# Reshaping a minibinder for a Jeotgalicoccus Aha1 family protein

The target was an Activator of Hsp90 ATPase 1 family protein from Jeotgalicoccus, possibly a single domain of it.

Target sequence: MQVSYHTDHDSAYQKLITDVAARPDDIFPLLGTTLGVQQWFPELSVRGGDVITFGHGTQDEEDCEIFKYENPKVLHFEWYGGEIEFLLEENEDSSKIMLNQRLPLDTEYLSQDFGGWQHHFKSIKSIAEGGKALEMDMDEFEHTKKDIEANLDK

Starting binder: SKGERTERRLRQQEKDLQAAWAEAQKKAAGGSGAFAAKVEEVYNQALFFFFINPTTRFREKLAELEGLIQ

Modelled complex:
């Protein structure tokens, strides 16, 4: 996984890039369907390409607008006052996947949320290649969180 | 706004976890090494789920931690 960060006056950004040994048509259902997304993020559900719902049927229920739903190439949605964008490109029998995330600079749990999406991104790759969502690794996560903080001066 | 609701939820989850952890540490100090290891394991699982934001798994692990300190 390749990771890069930048900031502007208002927001922090991360970009994640990886190759996946699967075609975009086989990967996109992991992102754009309820059954697929719940393999790596159980609290999310996907409704008709219009909205992603966090915590459906619970007191924490919150809708996130989908800005673009273009199967199998693009899923772009609102998240935590910012946005998540997945881009898929076909390379023969494999794919290049990119995740672009933006959060406002004043987001209290910014580095934690960036780190969480890095974990999810790795889980998506693992599942798409016939594996499972990643196991818990607190040492790895804390290291990742510190690296994010250092790159963003957080 | 949506960012504010998410942030308020995360603050509450962090507060609840740290409170449960403080109580569990007190009980673990008076208990066996195996109990102390179990407490730390469940705390780390709850903390991990707090970090990656699956609220349901977080709530389940927090409840498990709270159950150990009864």

All structures and shifts in binding described here were computed, and none was checked by experiment.

## The binder's loop and nearby side chains

The first mutant carried the binder replacement N53G, and predicted binding was much weaker than at the start. N53 had only grazed the target's F41 and E43, but with glycine there, binder F50 lost its hold on target Q112. A more flexible loop may have unsettled the neighbouring helix.

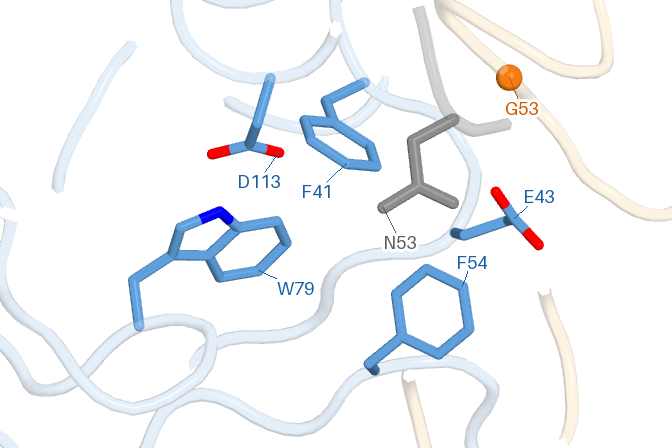
N53G near target F41 and E43, with the old side chain gray, the new one orange and target residues blue. The close-ups each come from a single predicted structure, whose polar contacts are dashed; some don't hold up in repeat predictions, and the text doesn't count them.

R11F, F51Y and N53T together scored below the starting design, still the current lead. Y51 added a hydrogen bond to target E142, and T53 made only light contact. F11 gave up arginine's salt bridge to target E108, a plausible cost, though the replacements were not separated.

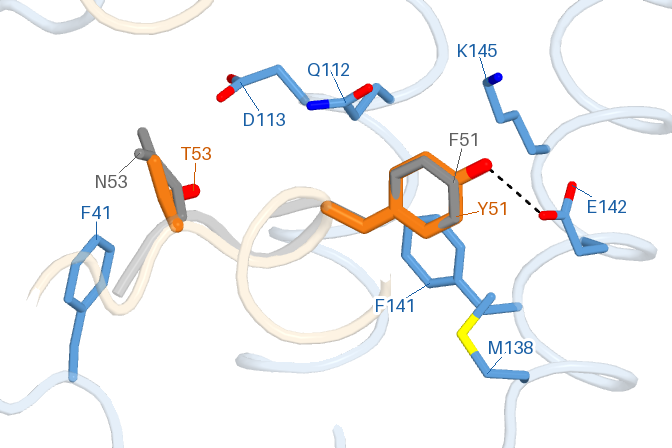
F51Y and N53T near target F41, Q112, F141 and E142.

## Around the target's F54 and D60

With R9K alone, computed binding went down. Arginine had rested against target F54 and D60, which lysine scarcely reached, and binder T6 lost its hydrogen bond to target E62. Charge was preserved, so arginine's length and flat tip probably mattered.

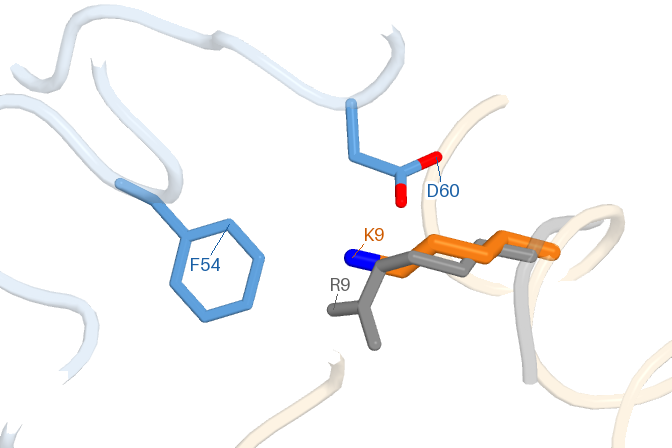
R9K beside target F54 and D60.

Combining R9K, E14L and F48V made predicted affinity far lower. No reliable binding arrangement emerged. Beyond the lysine already tried, leucine could not supply E14's hydrogen bond to target Y109, and valine offered less surface than F48 had laid against target H119, M136 and M138.

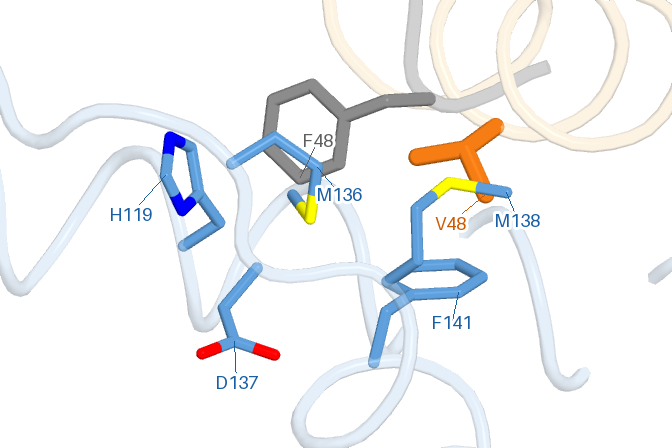
F48V with target H119, M136 and M138.

The mutant with K2E, R9W and I52P also scored far below the current lead. Its position on the target was uncertain. K2E put a negative charge where lysine had paired with target E78, R9W removed a positive charge near target D60, and proline may have distorted the helix where I52 had met target G116, H119 and F141.

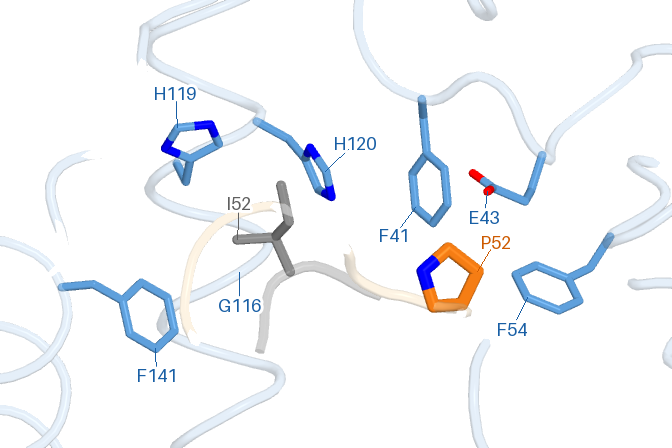
I52P laid onto the earlier design's pose, near target G116, H119 and F141.

## The second helix and the target's M138 patch

F51N left predicted binding about the same. Asparagine kept contact with target Q112 and F141 while letting go of M138 and E142. Despite its broad contacts, the aromatic ring appeared dispensable.

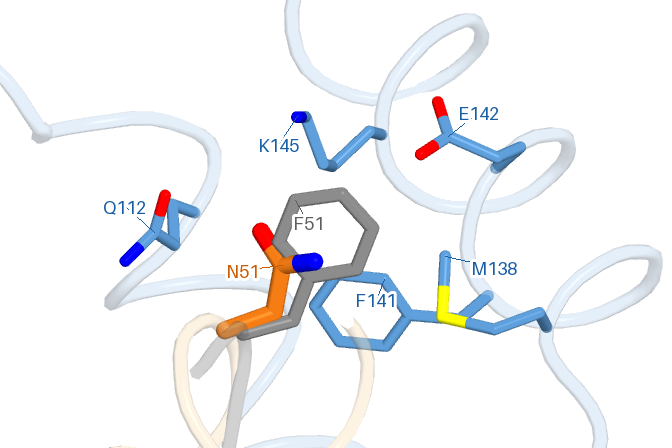
F51N among target Q112, M138, F141 and E142.

For G3K, L47Y and F48D, predicted affinity was lower. K3 gained a salt bridge to target D106, and Y47 a hydrogen bond to target E142. D48, however, kept only target M136 from phenylalanine's former partners. Placing a charge on this largely hydrophobic patch may have outweighed the gains.

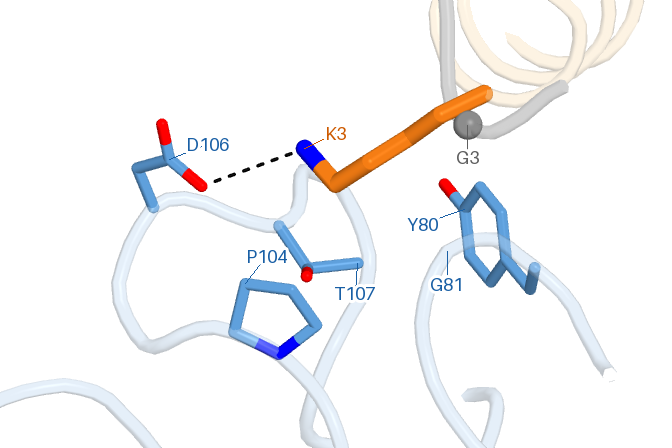
G3K near target Y80, G81 and D106.

F48W made predicted binding stronger, and this mutant became the current lead. Tryptophan retained target H119, M136 and M138 and extended to D137 and F141. Its larger ring likely covered the patch better, enough to offset a lost hydrogen bond between binder I52's backbone and target H120.

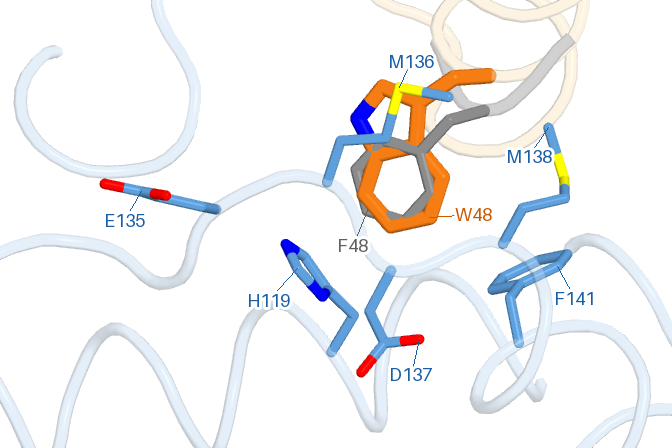
F48W against target H119, M136, D137, M138 and F141.

## The first helix along the target's Y80 and Y109

On that background, R9E, R11I and P54V sent computed binding sharply down. The binder sat differently, with neither E9 nor I11 in steady contact, while V54 met target F54. Removing arginines that had faced the target's acidic D60 and E108 probably helped dislodge the first helix.

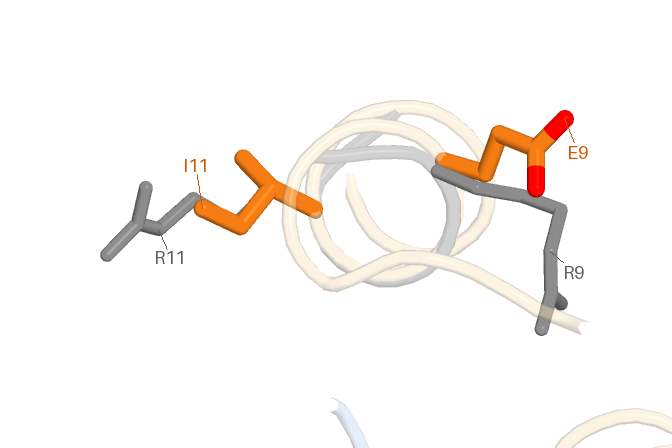
R11I and R9E, with the old binder laid onto the new pose and no target residue close enough to draw.

T6R scored level with the current lead and was not kept. It traded threonine's hydrogen bond to target E62 for a salt bridge to D113. Binder R5 paired with target E62, but binder L10 left target Y80, so gains and losses may have cancelled.

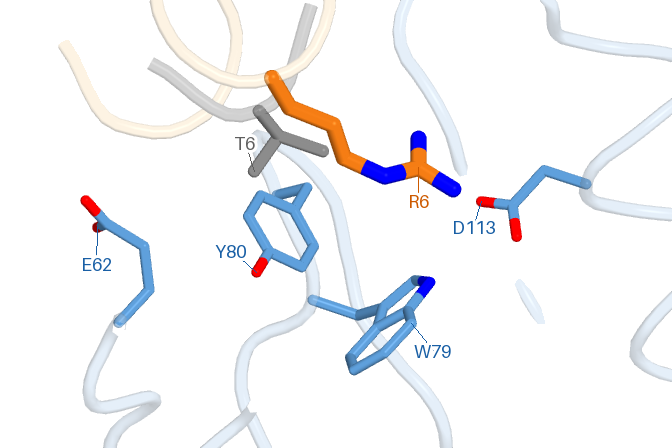
T6R among target E62, Y80 and D113.

Predicted binding was far weaker with K2R, E7K and F50S. The binder shifted: R2 lacked lysine's salt bridge to target E78, and K7 lost contact with target E108. S50 had no stable partner, whereas phenylalanine had leaned on target Y109 and Q112. Any of these losses could have contributed.

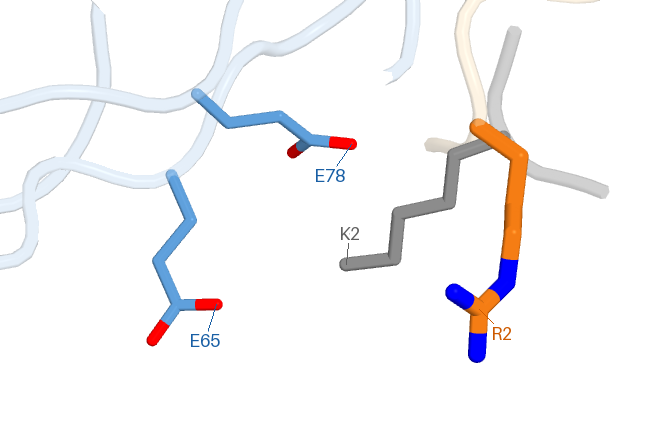
K2R near target E65 and E78.

E7Q, L10K and R59W lowered predicted affinity. Q7 relieved a clash of negative charges with target E108, and K10 hydrogen-bonded to target Q112. But W59 exchanged a salt bridge with target D60 for a hydrogen bond, and binder F50 lost its backbone bond to Q112, possibly displaced by the lysine.

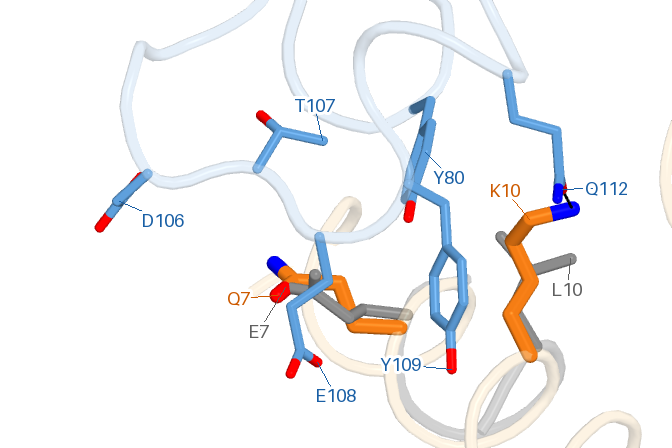
E7Q and L10K near target Y80, E108, Y109 and Q112.

With T6R, E7D and N44Q, computed binding went up, making this mutant the current lead, with W48 retained. R6 again bridged to target D113, and binder R5 to target E62. D7 stayed beside the like-charged target E108, and Q44 only brushed target M136 and M138. Since T6R alone had been neutral, the gain presumably needed at least one of its companions, though the contacts did not show why.

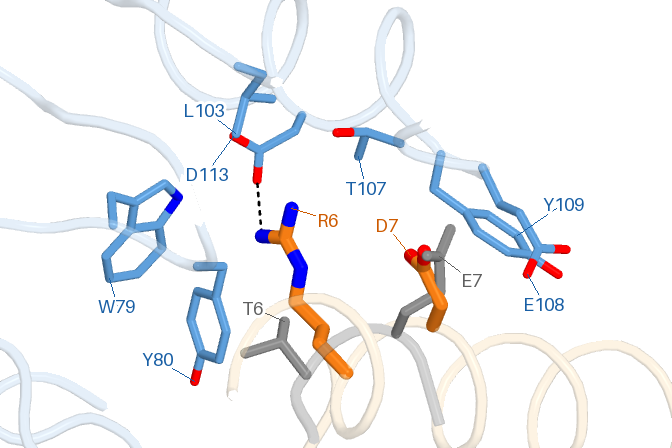
E7D and T6R near target Y80, E108 and D113.

## Across the helices and the loop

The mutant carrying R6H, Q44Y and N53S scored below the new lead. H6 stayed against target Y80 but lost the bridge to D113, and Y44 hardly engaged. S53 dropped the hydrogen bond that N53 made to target E43 in the current lead. Either polar loss could have mattered.

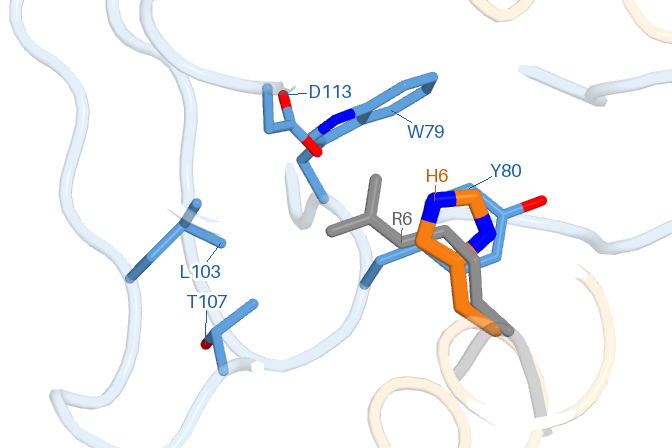
R6H near target Y80 and D113.

After K2L, L10P and E14Q, predicted affinity was much lower. No dependable complex was modelled. Leucine could not replace K2's salt bridge to target E78, and proline probably disrupted the first helix where L10 and E14 had met target Y109.

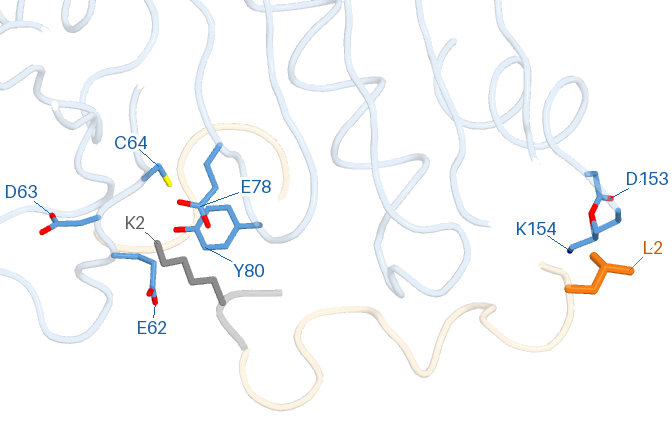
K2L laid onto the earlier design's pose, near target E62, D63, E78 and Y80.

L47F alone drove computed binding steeply down. Phenylalanine touched target M138 just as leucine had, while binder N53 lost its hydrogen bond to target E43. The ring may have nudged the helix, but the contacts did not account for so large a drop.

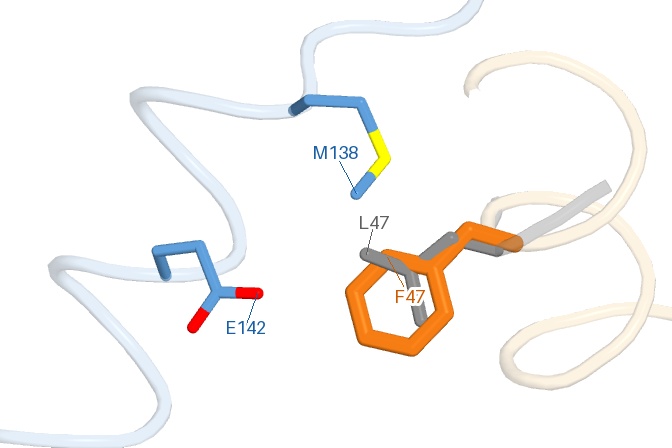
L47F beside target M138 and E142.

With L10K, R11Y and T55K, predicted binding was much weaker. The binder found no convincing placement. The replacements put a charge beside target Y109, removed the positive partner of target E108, and lengthened a small residue that had nestled among target E43, F54 and D60. Their individual effects remained unknown.

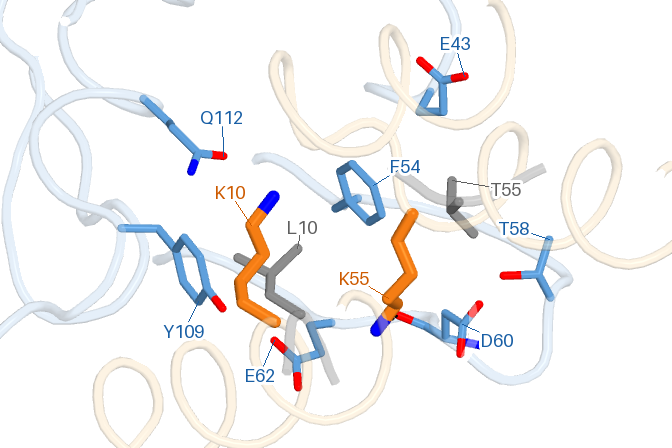
T55K and L10K near target E43, F54, D60 and Y109.

## What the target asked of a binder

The best design carried T6R, E7D, N44Q and F48W. It scored far above the start, with a confidently predicted interface.

Final binder: SKGERRDRRLRQQEKDLQAAWAEAQKKAAGGSGAFAAKVEEVYQQALWFFFINPTTRFREKLAELEGLIQ

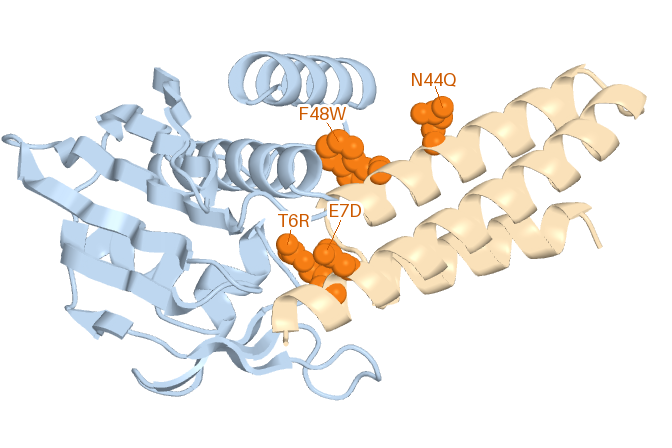
The whole final complex, with the target pale blue, the binder pale orange and side chains differing from the start as orange spheres.

The predictions favored a large aromatic at binder position 48, ideally tryptophan, over the target's H119, M136, M138 and F141. Binder L47 and I52 flanked it, while position 51 tolerated a smaller polar residue. Binder L10, E14 and F50 gathered around target Y109.

They also favored positive side chains facing the target's acids: binder K2 at E78, R5 at E62, R6 at D113, R9 and R59 at D60, and R11 at E108. Of these, only R9 lost ground when replaced alone, and R6 was neutral when added alone. In the binder's loop, N53 and T55 supplied hydrogen bonds to target E43 and D60.

The clearest things to avoid, by prediction, were glycine at binder position 53, phenylalanine at 47 and lysine at 9. With less certainty, because they came in combinations, the predictions also disfavored helix prolines, lysine at 10, small residues at 48 or 50, and stripping positive charge from the first helix.